# Shaping a nanobody against a response regulator

The starting design is a nanobody (VHH) modelled against a partly helical, partly stranded face of a two-component response regulator from Enterobacteriaceae, possibly just one domain of that protein. Nobody has measured binding here: every structure and outcome comes from a structure prediction model.

Target sequence: MTAPLTLLIVEDETPLAEMHAEYIRHIPGFSHILLAGNLAQARMMIERFKPGLILLDNYLPDGRGINLLHELVQAHYPGDVVFTTAGQRYGNGV

Starting nanobody: QVQLQESGGGLVQAGGSLKLSCTASGLISSIDMMGWFRQIARKKREFVASIYALDGVTNYLDSVKGRFIISRDDAKNTLYLQMNSLKPEDTAVYYCAAAPYARLDLTASTVHYWGQGTQVTVSS

The predicted pose of the binder on its target:
């Protein structure tokens, strides 16, 4: 694999976000990990970095993660979304 | 772990220039963000400049914008801070900083690795 996978973690609790990032960093194939603490930051980072995988908490200071998922689905975003609560997974092929 | 080693600090006259270097070693492939902070005596460390590993985009403290230039040499694993038009208020200990995770902003609380610091003194 010549192209690195970029991961975005959307989580408002910094220690928890970094715990998820640390755990995933040891999985082969992830080379860049982005952290966003709210939906506004997440949208800007998605636009800029086009992450292939997004780990998304549903309850964030500025709204619900499900609303971001709906935006990405309507825009036909090619990356995958996985909720960090309830174990739900959403993606381009939904 | 990542180790950071600064060099290039010193004494310079107001209006002068200085170039800081920061050489990174260790697990440097795990670093997504690097930057420079400075500490003026008895104050909190202040953000100066940052650069993203992924796309090379830079950010600057407003008071240094246009005078300071952050850059990288990936072949040497070295981060630079070119400081031009130096003022006495730029006098500080300058710290190289690195984080394994990229955020919209680099802050002292999200930095994981610090260098030892290098003194920059600007005389009037």
């Amino acid at each position: 694999m010549t192209a690195p996978l970029t991961l975005l973690i959307v989580e408002d609790e910094t220690p928890l976000a970094e715990m998820h990032a640390e755990y995933i960093r040891h999985i082969p194939g992830f080379s860049h990990i982005l952290l966003a603490g709210n939906l506004a930051q997440a949208r800007m980072m998605i636009e800029r970095f086009k992450p292939g995988l997004i780990l998304l908490d549903n309850y964030l200071p500025d709204g619900r993660g499900i609303n971001l998922l709906h935006e990405l689905v309507q825009a036909h975003y090619p990356g995958d979304v996985v909720f960090t609560t309830a174990g739900q997974r959403y993606g381009n092929g939904v | 772990q990542v180790q950071l080693q600064e060099s290039g600090g010193g004494l310079v006259q107001a209006g002068g220039s200085l170039k800081l270097s920061c050489t990174a070693s260790g697990l440097i492939s795990s670093i997504d963000m690097m930057g420079w902070f400075r500490q003026i005596a008895r104050k909190k460390r202040e953000f100066v400049a940052s650069i993203y590993a992924l796309d090379g985009v830079t950010n600057y403290l407003d008071s240094v914008k246009g005078r300071f230039i952050i850059s990288r040499d990936d072949a040497k694993n070295t981060l630079y801070l070119q400081m031009n038009s130096l003022k006495p208020e730029d006098t500080a200990v300058y710290y190289c900083a690195a984080a394994p995770y990229a955020r919209l902003d680099l802050t002292a609380s999200t930095v994981h690795y610090w260098g030892q610091g290098t003194q920059v003194t600007v005389s009037s």

Numbering runs sequentially along each chain and follows no antibody scheme. The nanobody's CDR1 meets target H32 and I33, while CDR2 lies against target R48 and F49. CDR3 pairs its A102 backbone with target I33 and L35, and reaches the helices carrying target E18, E22 and M44.

All edits are in the nanobody. Each candidate is built from, and compared with, the incumbent, meaning the best design so far.

## S29F, S30R, M33F and V57F

Are these edits estimated to improve, impair or maintain binding? They likely impair it severely.

In the incumbent, CDR1's S29 and M33 have no steady target contact, S30 grazes target R25, and CDR2's V57 rests on target R48. With four larger side chains, the model cannot place the nanobody reliably. Crowding or repulsion between the new arginine and target R25 could contribute, but no single edit can be blamed.

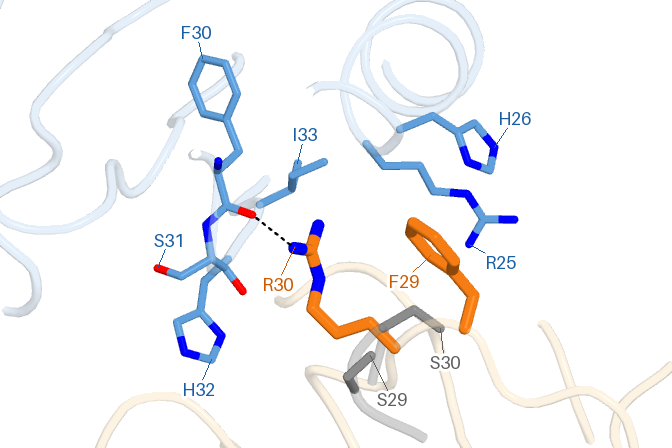
S30R and S29F near target R25, H26 and H32, with old side chains gray, new ones orange and target residues blue. In every panel, a dashed line is a polar contact in that particular model; the text counts only contacts that most of the models share.

## Y101Q

Does Y101Q make a better or a worse predicted binder? Neither; it stays comparable.

CDR3's Y101 packs against target E18, A21, I33 and L35 and hydrogen-bonds to target E22. Glutamine keeps only the A21, I33 and L35 contacts, while nanobody D32 gains a salt bridge to target R25. The nonpolar contacts may be what matters most, or the new bridge may offset the losses.

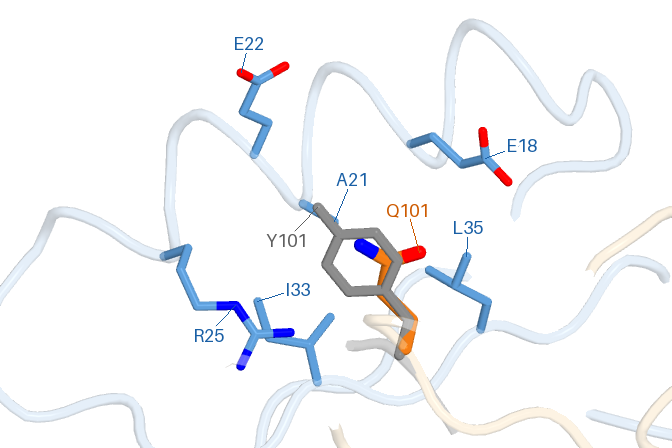
Y101Q with target E18, A21, E22, R25, I33 and L35.

## Y52F, V57Y, Y101I and R103Y

Is this set harmful or helpful to the modelled complex? Harmful.

The incumbent's Y52 and V57 lie against target R48, and CDR3's R103 forms a salt bridge with target E18. The candidate has no dependable pose. It removes the groups that bond to target E18 and E22, a plausible cost, though the edits cannot be separated.

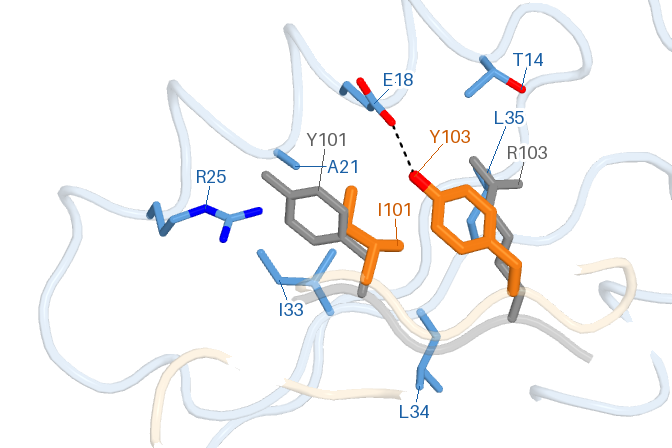
Y101I and R103Y with target E18, A21, I33 and L35.

## V57W

Can V57W out-bind the incumbent in the prediction? No, it ties.

Tryptophan keeps valine's contact with target R48 and reaches target F49, but neighboring nanobody Y52 loses R48. The large ring seems to redistribute CDR2's packing without a net gain.

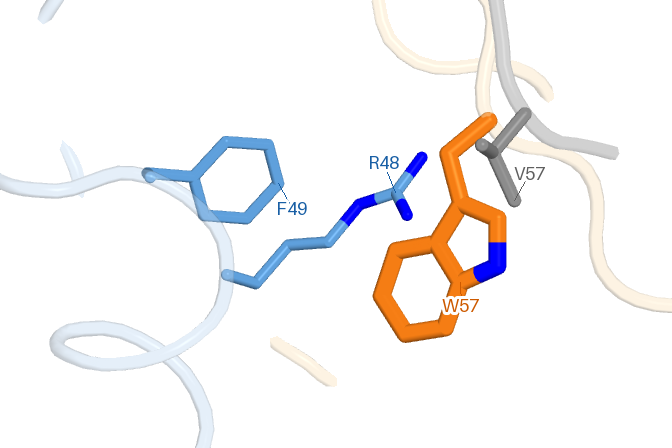
V57W beside target R48 and F49.

## V57Q

Should we expect V57Q to improve, impair or maintain binding? It likely maintains it.

Glutamine lies against target R48 just as valine does. Since a polar chain and a bulky ring both fit, nanobody position 57 appears permissive.

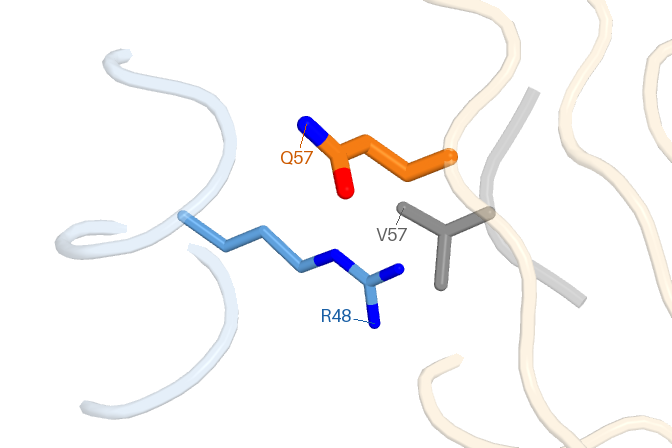
V57Q beside target R48.

## Y52I

Is the nanobody a better or a worse predicted binder with Y52I? Neither; it is about level.

Tyrosine in CDR2 touches target R48 and F49, whereas isoleucine keeps only F49. Meanwhile, CDR3's L104 adds contacts with target Q41 and M45. A smaller hydrophobic side chain appears sufficient here.

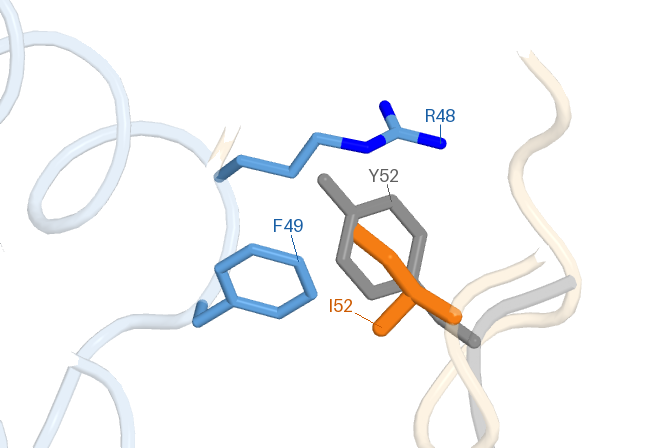
Y52I beside target R48 and F49.

## Y52E

Does the model find Y52E harmful or helpful to the complex? Very harmful.

Glutamate might be expected to pair with target R48, yet no trustworthy pose emerges. Given that isoleucine is tolerated, the likely problem is a charge where hydrophobic packing against target F49 is needed.

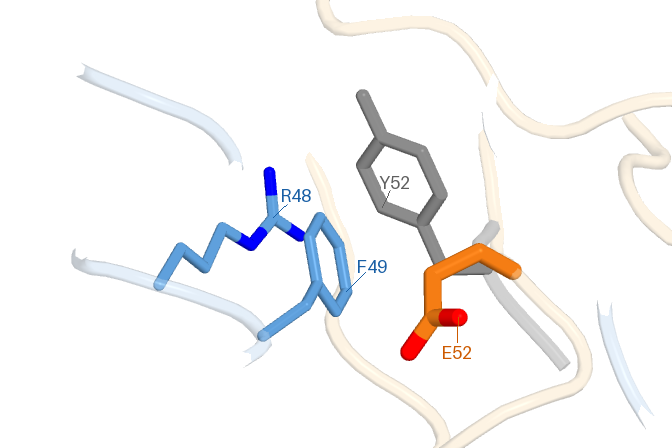
Y52E with target R48 and F49.

## D32T

Is D32T predicted to out-bind the incumbent? No, it falls short.

CDR1's D32 packs against target H32 and hydrogen-bonds both to it and to the backbone of target I33. With threonine, the placement becomes uncertain. This branched, neutral side chain probably cannot reproduce the carboxylate's bonds.

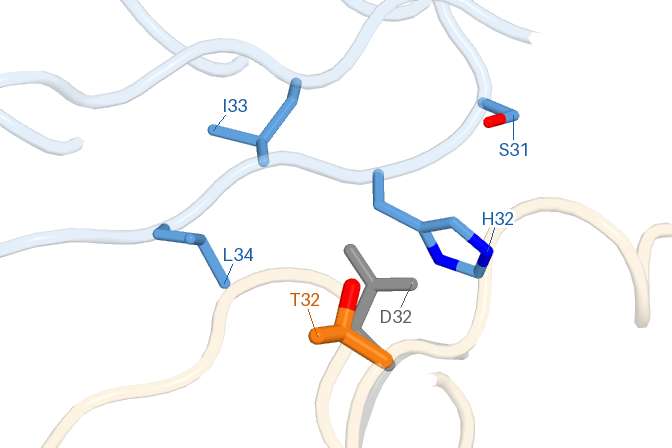
D32T with target S31, H32, I33 and L34.

## D32N, L54V, P100D and R103P

Are these edits likely to improve, impair or maintain binding? The estimate is that they impair it.

Nanobody N32 keeps the bond to target I33's backbone but loses the one to target H32. V54, like leucine, touches target H32 and F49. In CDR3, D100 gains a salt bridge to target R25, while P103 gives up the one to target E18. Nanobody Y52 also loses target R48, and L104 gains target M45. The lost polar bonds may outweigh the gains.

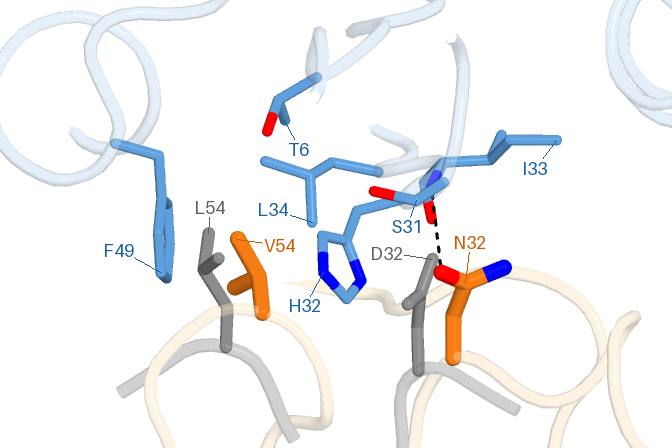
D32N and L54V with target H32, I33, L34 and F49.

## D32N

Does D32N alone give a better or a worse binder? A worse one, by prediction.

Asparagine has nearly aspartate's shape, yet the model now settles on no clear pose. That suggests the charged group bonding to target H32 and I33 matters, beyond its size.

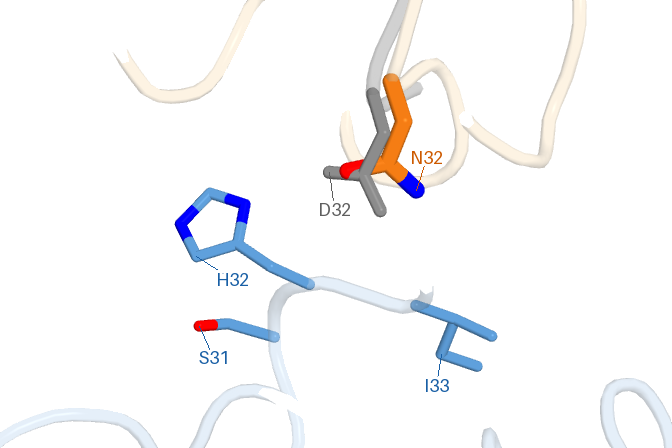
D32N with target S31, H32 and I33.

## D32E, A102E, R103I and L104G

Is this combination harmful or helpful in the modelled complex? Harmful.

It lengthens nanobody D32 and rewrites the stretch of CDR3 that pairs with the target strand, bridges to target E18 and rests on target M44. The resulting pose is unreliable. With so many contacts at stake, this says little about whether glutamate alone could replace D32.

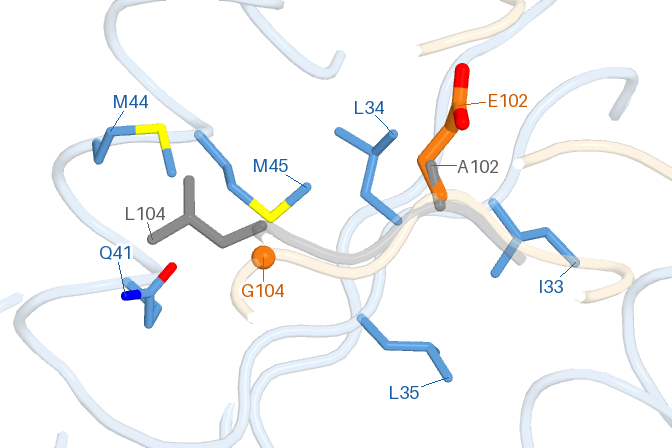
A102E and L104G with target I33, L35, Q41, M44 and M45.

## L54Y, P100D, L104I and H112Q

Can this candidate out-bind the incumbent in the model? No, it falls behind.

The incumbent's L54 lies against target H32 and F49, P100 brushes target R25, L104 meets target M44, and H112 hydrogen-bonds to target E18. The candidate cannot be positioned with confidence, so its contacts offer no explanation.

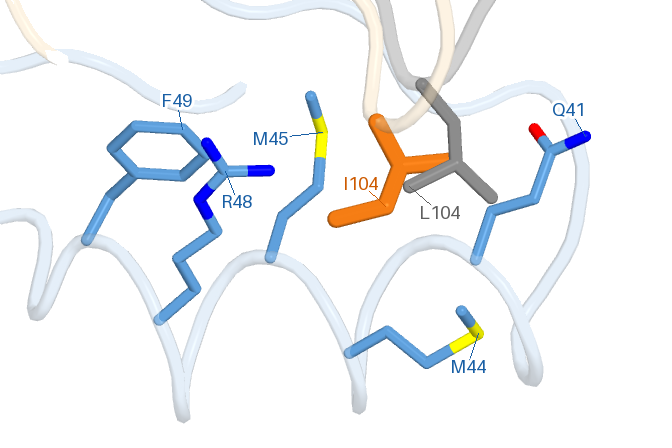
L104I with target Q41, M44, M45, R48 and F49.

## S30Y, D55Q, V57Y and Y101F

Are these edits expected to improve, impair or maintain binding? They likely improve it, and this candidate becomes the incumbent.

CDR1's Y30 packs against target R25 and makes a backbone hydrogen bond to it. CDR3's F101 loses the hydrogen bond to target E22 but keeps its packing and adds target R25. In CDR2, Q55 surrenders the salt bridge to target R48, while Y57 covers target R48 and F49 as nanobody Y52 loses R48. Rings pack well against arginine's long side chain, which may explain the gain, but credit belongs to the set.

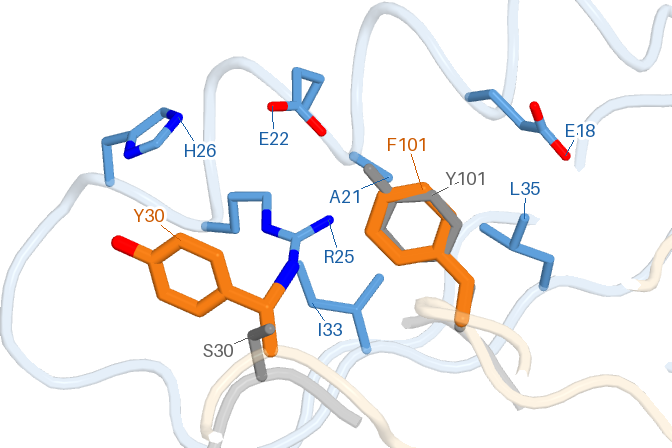
Y101F and S30Y with target E18, A21, E22, R25, I33 and L35.

## P100K

Does P100K make the new incumbent a better or a worse predicted binder? A better one, so the edit is kept.

Proline in CDR3 only skims target R25. Lysine forms a salt bridge with target E22 and a backbone hydrogen bond to R25. Its positive charge plausibly suits a glutamate left without its hydrogen bond from nanobody position 101. Aspartate here appears only in losing combinations, so the two charges are not compared cleanly.

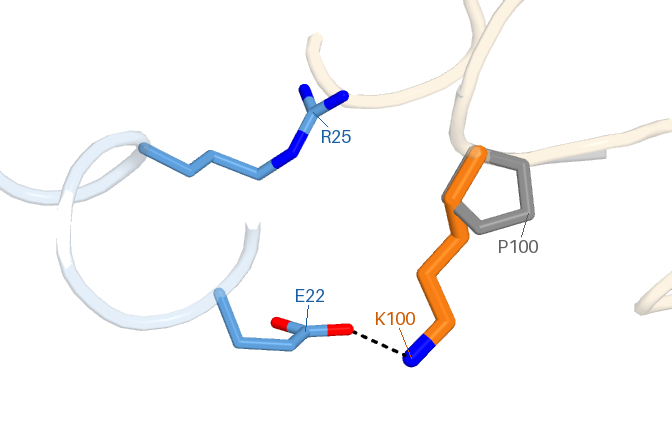
P100K with target E22 and R25.

## A53S

Is A53S harmful or helpful to the predicted complex? Neither; it is roughly neutral and is not kept.

Alanine and serine at this CDR2 position both make only glancing contact with target H32. The added hydroxyl apparently finds no partner on the target.

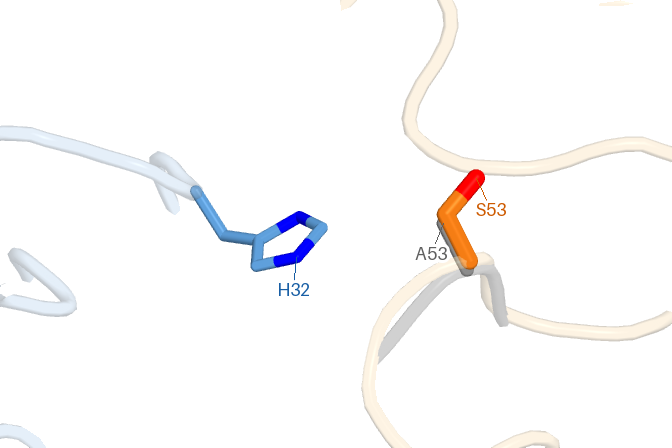
A53S beside target H32.

## M33E, Y52F, D105T and T110E

Is this candidate predicted to out-bind the incumbent? Yes, and it takes over.

Nanobody F52 extends its packing from target F49 to L34 and M45, a hydrophobic patch well suited to a ring without a hydroxyl. Nearby, nanobody L54 gains target L34 and Q55 settles against target F49. Two previously unengaged CDR3 positions form hydrogen bonds: T105 to target Q41 and E110 to target T14. CDR1's E33, like methionine, has no steady target contact. The individual contributions remain unresolved.

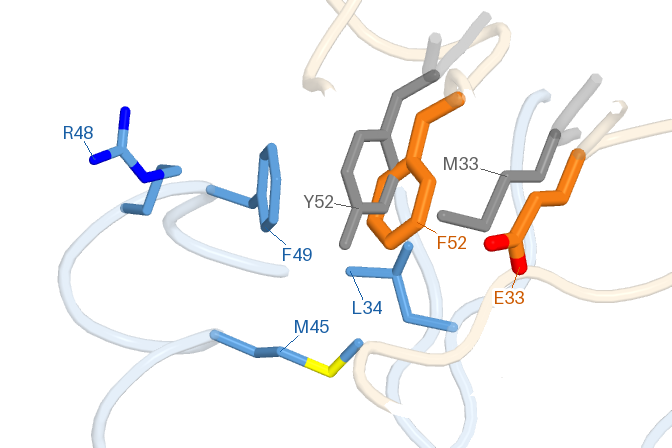
Y52F and M33E with target L34, M45, R48 and F49.

## The final design

The best design overall carries S30Y, M33E, Y52F, D55Q, V57Y, P100K, Y101F, D105T and T110E. Its predicted binding is far better than the starting design's, and its interface is modelled with confidence.

Final nanobody: QVQLQESGGGLVQAGGSLKLSCTASGLISYIDEMGWFRQIARKKREFVASIFALQGYTNYLDSVKGRFIISRDDAKNTLYLQMNSLKPEDTAVYYCAAAKFARLTLTASEVHYWGQGTQVTVSS

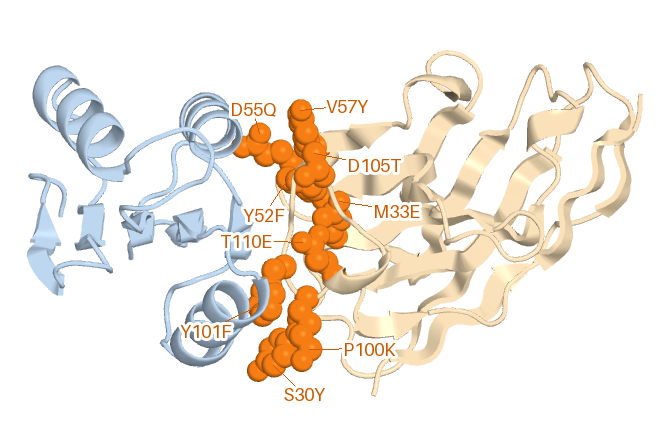
The whole final complex, with the target pale blue, the nanobody pale orange and side chains that differ from the start as orange spheres.

## What this target wants

The predictions favor aspartate at nanobody position 32, bonding to target H32 and I33, and a hydrophobic residue at 52 against target F49. They also favor lysine at 100, paired with target E22, the only edit that improves predicted binding by itself.

The best model uses rings at nanobody positions 30 and 101 against target R25, with F101 also covering target A21, I33 and L35. It retains nanobody A102's backbone pairing, R103 and H112 bonded to target E18, and leucines at 54 and 104 for packing. Nanobody T105 and E110 add hydrogen bonds. None of these is shown to be essential alone: position 101 accepts glutamine, and 57 accepts varied side chains.

The predictions argue against glutamate at nanobody position 52 and against threonine or asparagine at 32. They also suggest caution in replacing R103, since every candidate that does so fares worse, although always alongside other edits.